# Nanobody variants against small ribosomal subunit protein bS6

The target was small ribosomal subunit protein bS6 from an unclassified member of candidate division Zixibacteria.

Target sequence: MEQKEVIGGEKLRIYETIFVLDPSLDEHAIQKEIEKVEQLIINHQGRIIKNEKWGMKKFAYPIKKKLQGYYTLVYFEGAGNIPTELERSYELNESCLRYLTVVSEEKGKQPEGEENKEVVKTNASPSE

Starting nanobody, numbered sequentially along the chain: EVQLVESGGGLVQAGGSLRLSCVASGITDGLLAMAWYRQPPGNERDWVATIARISTSYADSVKGRFTVSRDNAKNTLYLQMNSLEPEDTATYYCWDWVANIWGQGTLVTVSS

Every structure and every effect on binding described here came from computation, and none was measured in an experiment.

1. Ser57Met, in the binder's CDR2, left the modelled interaction about as strong as before. Serine had only grazed target Val102, Val103, Glu105 and Val119, whereas the longer, nonpolar methionine rested against Val102 and Val103. The binder also moved, and its framework Trp102 lost contact with target Pro126, which may have offset the local gain. The starting design remained the template.

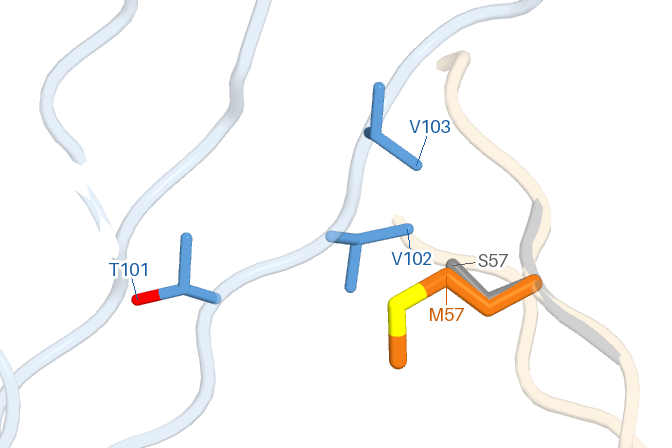
Ser57Met near target Val102 and Val103, with the old binder overlaid on the new pose, the old side chain in gray, the new one in orange and target residues in blue. Only one of the repeated predictions is pictured each time, with dashes for its possible hydrogen bonds; only those that persist from model to model count as bonds in the text.

2. Arg53Phe, also in CDR2, made the modelled interaction weaker. Both residues lay against target Trp54 and Leu73, and both formed a backbone hydrogen bond to target Glu16, so the contacts did not explain the loss. A broad, rigid ring may have fitted this spot less comfortably than arginine's flexible chain. The mutation was dropped.

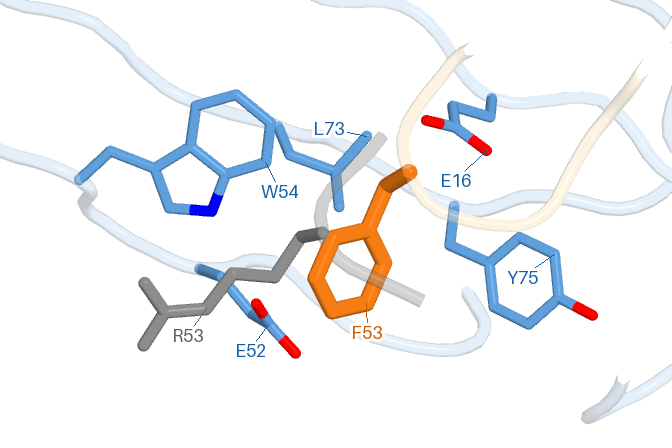
Arg53Phe beside target Glu16, Trp54, Leu73 and Tyr75.

3. With Arg53Val, the modelled interaction became stronger. The binder settled into a different position, with valine preserving both the backbone hydrogen bond to target Glu16 and the contacts with target Trp54 and Leu73. Arginine's length and charge thus seemed unnecessary, and a compact nonpolar group probably suited these hydrophobic strand residues better than either large side chain. This variant became the template.

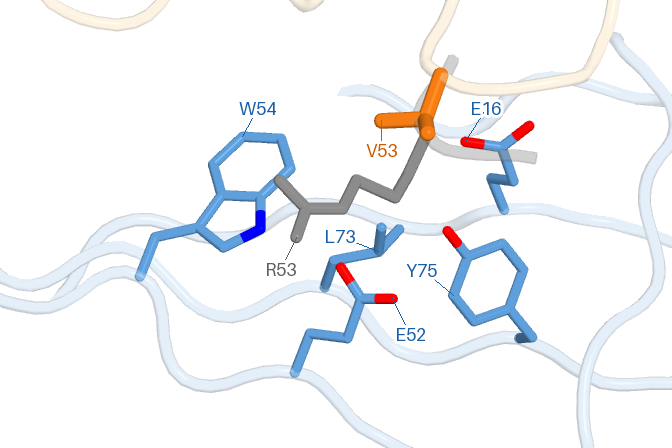
Arg53Val beside target Glu16, Trp54, Leu73 and Tyr75.

4. Trp97Phe, in CDR3, strengthened the modelled interaction. In the template, tryptophan had touched target Ile18, Tyr71, Arg98, Tyr99 and Leu100 and made a backbone hydrogen bond to Arg98. Phenylalanine kept all of these and also reached target Val20. As the binder repositioned, its Asn100 came against target Ile63 and Arg98, hydrogen-bonding to the latter. The smaller ring apparently fitted this largely hydrophobic patch better and let the rest of the loop approach. Phe97 joined Val53 in the template.

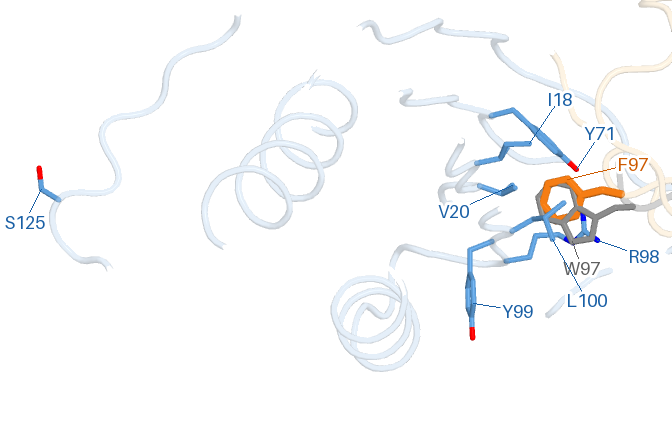
Trp97Phe among target Ile18, Val20, Tyr71, Arg98, Tyr99 and Leu100.

5. Tyr58Lys, in CDR2, made no appreciable difference to the modelled interaction. Tyrosine had been in only marginal contact with target Glu105, and after a change in pose lysine made a backbone hydrogen bond to it. Opposite charges might suggest a salt bridge, but none appeared, and an exposed hydrogen bond often adds little because water competes for it. The template kept Tyr58.

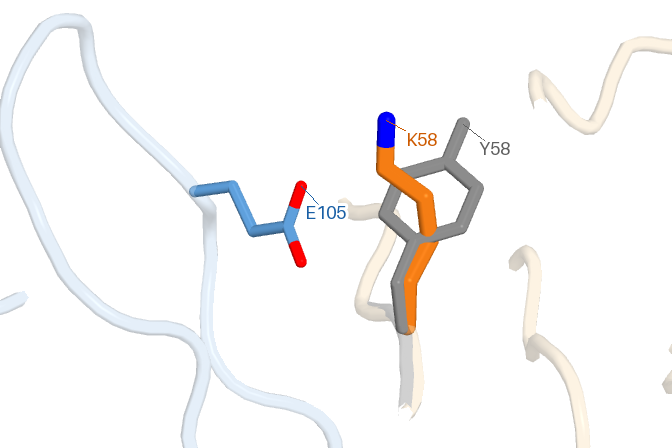
Tyr58Lys near target Glu105, with the old binder overlaid on the new pose.

6. The modelled interaction grew weaker with Asn100Gly in CDR3. Asparagine had leaned on target Ile63 and Arg98 and hydrogen-bonded to Arg98, while glycine merely brushed target Tyr61 and Arg98. Removing the side chain took away both a contact surface and a polar partner for the arginine, which probably accounted for the loss. Asn100 was retained.

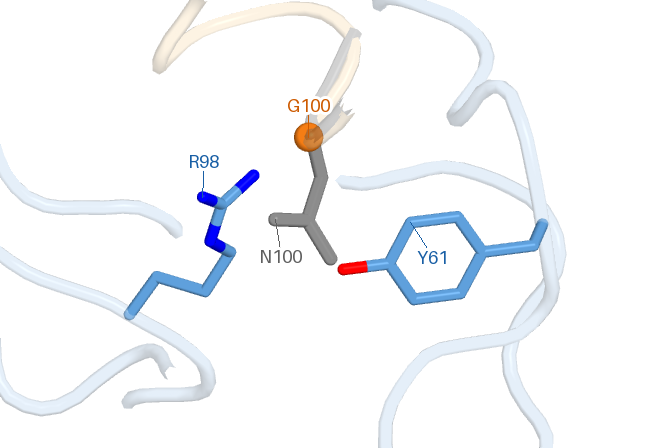
Asn100Gly near target Tyr61 and Arg98, with the old binder overlaid on the new pose.

7. Leu32Val, in CDR1, weakened the modelled interaction. Valine still touched target Trp54, as leucine had, but the binder sat differently. Its Tyr58 gained a backbone hydrogen bond to target Glu105, while its Val98, Asn100 and Ile101 lost their contacts with target Lys57, Ile63 and Ala60, respectively. Leucine's extra reach may have allowed it to meet Trp54 without disturbing CDR3. The template was unchanged.

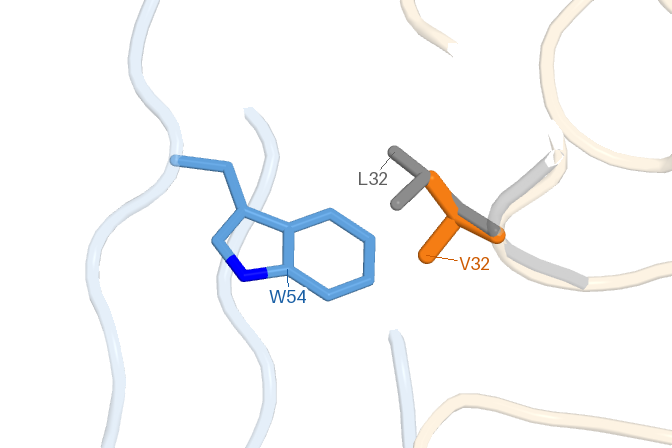
Leu32Val beside target Trp54, with the old binder overlaid on the new pose.

8. Phe97Tyr, in CDR3, left the modelled interaction much weaker. Tyrosine kept most of phenylalanine's contacts and the backbone hydrogen bond to target Arg98, but in the altered pose it lost target Val20 and touched target Ala124 instead. The added hydroxyl found no hydrogen-bond partner on the target. Pushing an unpaired polar group into a hydrophobic patch is costly and could explain so large an effect from so small an addition. Phe97 stayed.

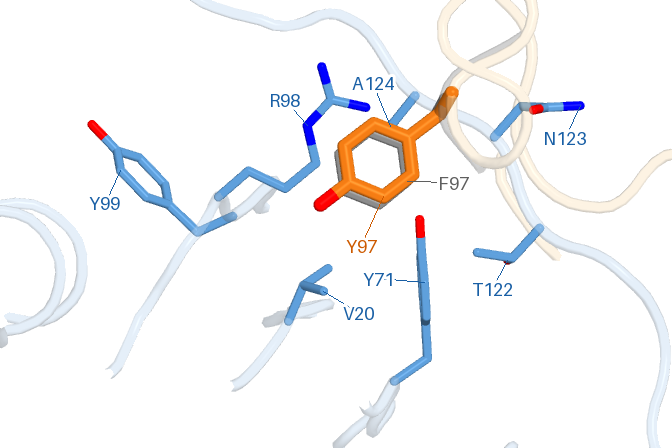
Phe97Tyr near target Val20, Tyr71, Arg98, Tyr99 and Ala124.

9. Val53Thr, in CDR2, produced a weaker modelled interaction. Threonine resembles valine in shape but has a hydroxyl in place of one methyl group. It kept the backbone hydrogen bond to target Glu16 and the contact with target Trp54, added hydrogen bonds to target Glu16 and Tyr75, and lost touch with target Leu73. The new bonds apparently did not repay the lost nonpolar contact and the cost of stripping water from the hydroxyl. Valine was kept.

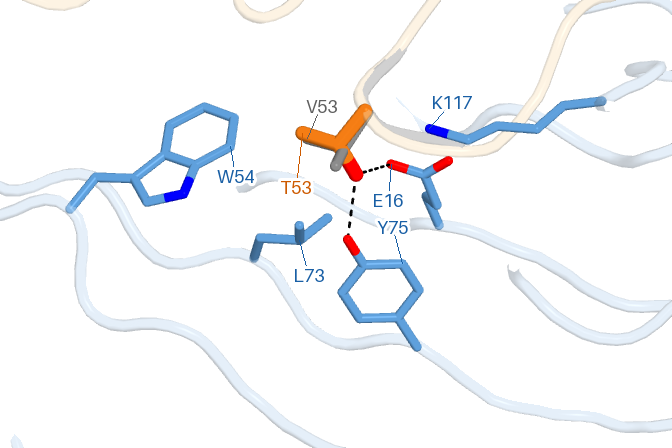
Val53Thr near target Glu16, Trp54, Leu73 and Tyr75, with the old binder overlaid on the new pose.

10. Ala33Gly, in CDR1, weakened the modelled interaction sharply. Alanine had only skimmed target Ile18 and Leu100, and glycine skimmed Leu100 alone, so the direct change was small. Elsewhere, binder Asp29 and Trp47 gained contacts with target Lys57 and Val120. In CDR3, however, Val98 left target Lys57, Asn100 left target Ile63, and Ala99 lost its main-chain hydrogen bond with target Ala60. Alanine may have had a supporting role, steadying a backbone that glycine made more flexible. The mutation was discarded.

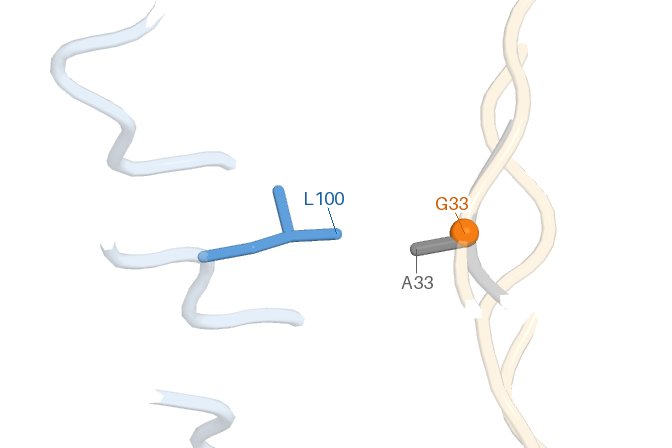
Ala33Gly near target Leu100, with the old binder overlaid on the new pose.

11. After Ala52Ile in CDR2, the modelled interaction was weaker. Alanine had contacted only target Val102, and isoleucine extended this to target Glu16, Ile18 and Leu73. The binder moved as well, bringing its Trp47 against target Val120 and taking its Ile54 off Glu16. The bulkier side chain may have acted as a wedge beneath the loop, so that touching more residues did not mean fitting better. Ala52 remained in the template.

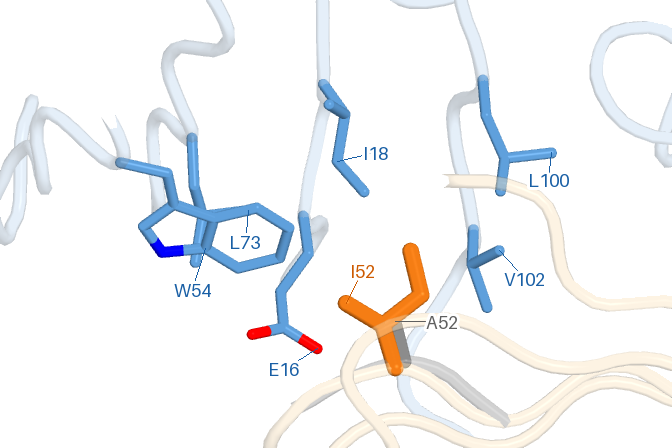
Ala52Ile among target Glu16, Ile18, Leu73 and Val102, with the old binder overlaid on the new pose.

12. Ala99Asp, in CDR3, left the strength of the modelled interaction essentially unchanged. Alanine's main-chain hydrogen bond with target Ala60 disappeared, and aspartate only grazed target Lys58 and Ala60, forming no salt bridge. Binder Phe97, Val98 and Asn100 lost contact with target Tyr71, Lys57 and Ile63, respectively, while binder Tyr37, Ser57 and Ile101 met target Pro126, Glu105 and Tyr61. Gains and losses seemed to balance, and the template kept alanine.

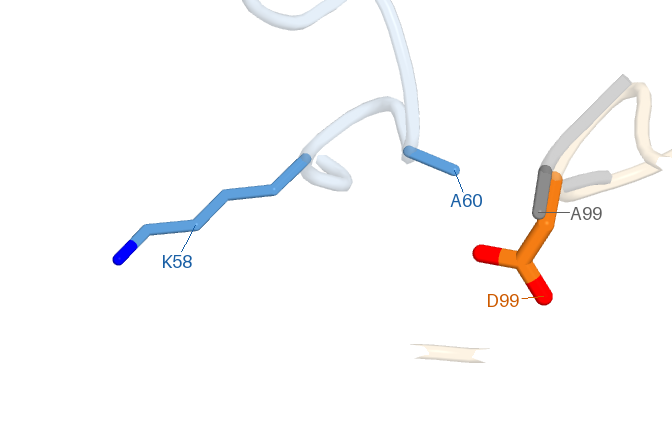
Ala99Asp near target Lys58 and Ala60.

13. With Ser57Tyr in CDR2, the modelled interaction became far weaker. Serine had lightly touched target Val102, Val103 and Glu105, whereas tyrosine rested against Val103. The binder was displaced: its Leu32 reached target Ile18, but its Asn100 and Ile101 came away from target Ile63 and Ala60. Flexible methionine had been tolerated here in the starting design, so the ring's rigid bulk was a likelier problem than length alone. The variant was set aside.

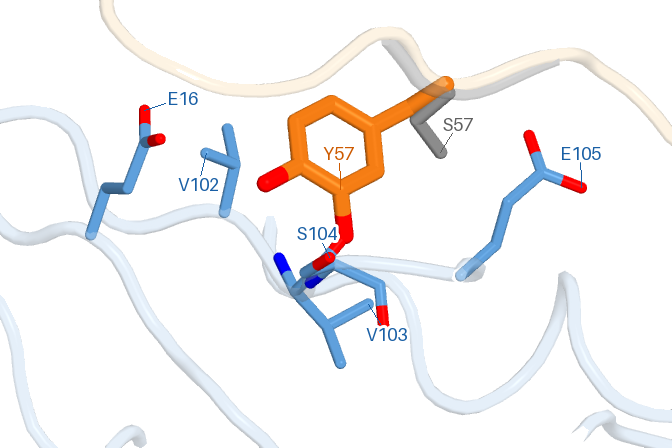
Ser57Tyr near target Val102, Val103 and Glu105, with the old binder overlaid on the new pose.

14. Phe97Met, in CDR3, greatly weakened the modelled interaction. Phenylalanine had bridged target Ile18, Val20, Tyr71, Arg98, Tyr99 and Leu100, but the methionine variant could not be placed reliably on the target, so its contacts were unknown. Taken with the tryptophan and tyrosine results, this suggested that the patch needed a flat, nonpolar ring of a particular size, and that hydrophobicity alone was not enough. The template kept Phe97.

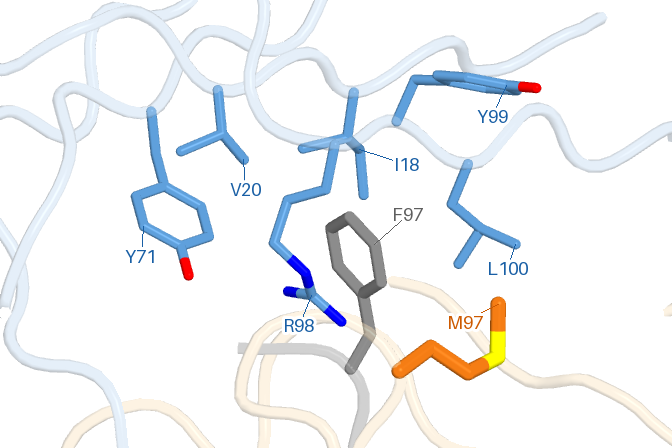
Phe97Met, with the variant overlaid on the template's pose near target Ile18, Val20, Tyr71, Arg98, Tyr99 and Leu100.

15. Ser57Asn, in CDR2, gave a weaker modelled interaction. The binder changed position, and serine's glancing contacts with target Val102, Val103 and Glu105 gave way to a closer one with Glu105, without a hydrogen bond. An unpaired amide may have been a liability beside the target's valines, which methionine had been able to meet with a nonpolar surface, but the contacts did not settle the cause. Ser57 was retained.

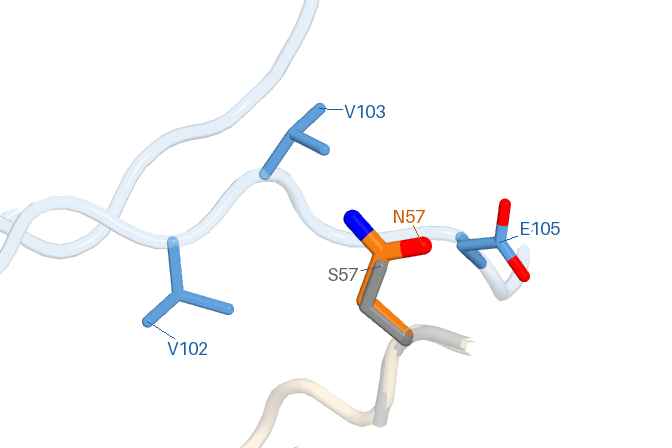
Ser57Asn near target Val102, Val103 and Glu105, with the old binder overlaid on the new pose.

16. Ser55Arg, in CDR2, made the modelled interaction much weaker. Serine had nestled against target Glu16, Val102 and Ser104, hydrogen-bonding to Glu16 through both backbone and side chain. Arginine lost the side-chain bond and the Val102 contact, but reached target Glu105, hydrogen-bonded to Ser104 and formed a salt bridge with target Glu106. In the new pose, binder Trp47 met target Val120, while binder Ile54 and Asn100 left target Glu16 and Ile63. A salt bridge to a target loop seemed a poor trade for serine's snug fit, and the mutation was dropped.

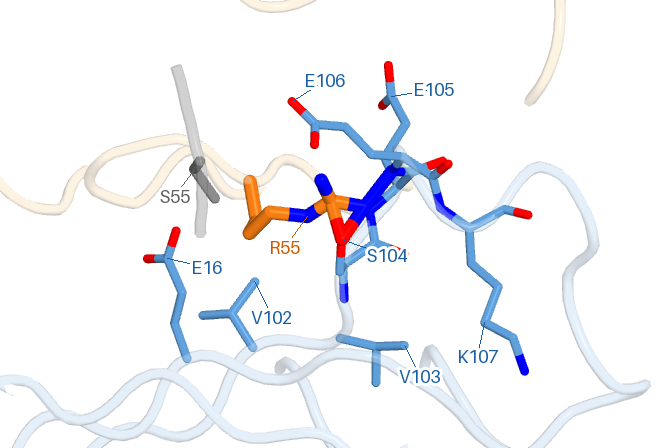
Ser55Arg near target Glu16, Val102, Ser104, Glu105 and Glu106.

17. Thr56Asp, in CDR2, had no clear effect on the modelled interaction. Threonine had made only faint contact with target Val103, Glu105 and Glu106, and aspartate formed a main-chain hydrogen bond with Glu105. Such a bond does not involve the side chain, and any benefit may have been cancelled by placing a negative charge near the target's glutamates. The template kept Thr56.

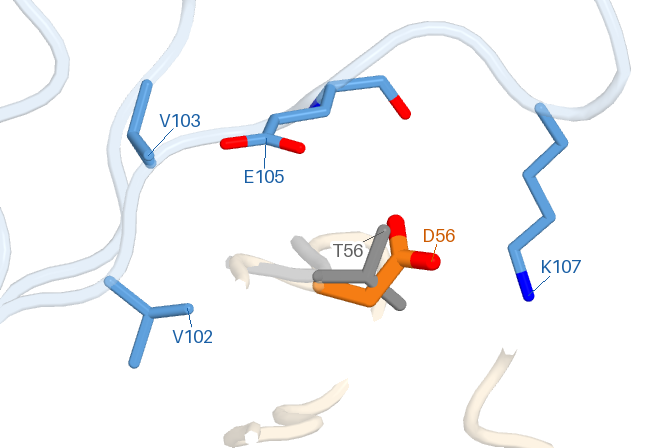
Thr56Asp near target Val102, Val103, Glu105 and Lys107, with the old binder overlaid on the new pose.

The best design overall carried Arg53Val and Trp97Phe. Its modelled interaction was far stronger than that of the starting nanobody, although the interface was predicted with only moderate confidence.

Final sequence: EVQLVESGGGLVQAGGSLRLSCVASGITDGLLAMAWYRQPPGNERDWVATIAVISTSYADSVKGRFTVSRDNAKNTLYLQMNSLEPEDTATYYCWDFVANIWGQGTLVTVSS

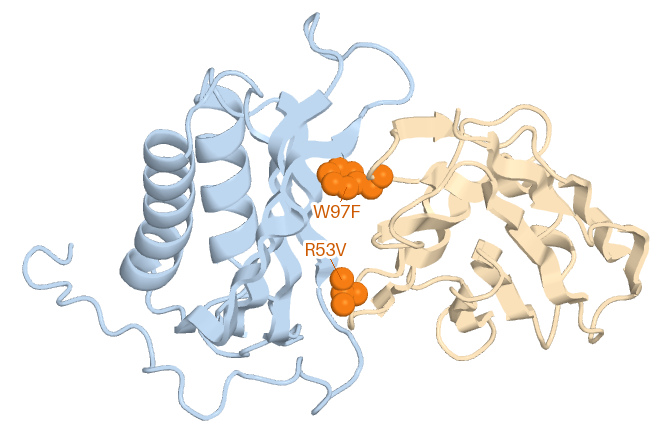
The final complex, with the target in pale blue, the binder in pale orange and the side chains of Arg53Val and Trp97Phe as orange spheres.

The predictions favored a binder that gripped the target's strands with closely fitted side chains. In CDR3, position 97 was best served by phenylalanine, spanning target Ile18, Val20, Tyr71, Arg98, Tyr99 and Leu100. Binder Asn100 supported it with a hydrogen bond to target Arg98 and contact with target Ile63. In CDR2, the backbone of residues 53 to 55 held target Glu16. There the predictions preferred compact, nonpolar valine at 53 against target Trp54 and Leu73, small alanine at 52 against target Val102, and serine at 55 to hydrogen-bond with Glu16. In CDR1, they favored leucine at 32 against target Trp54 and alanine at 33.

The predictions argued against extra bulk at binder positions 52 and 55, a ring at 53 or 57, an amide at 57, and a hydroxyl at 53 or 97. They also disfavored tryptophan or methionine at 97 and trimming the side chains at 32, 33 or 100. Positions 56, 58 and 99 each tolerated a charged replacement without benefit. Overall, they favored matching size and shape to the target's hydrophobic patches over adding polar contacts along its loops.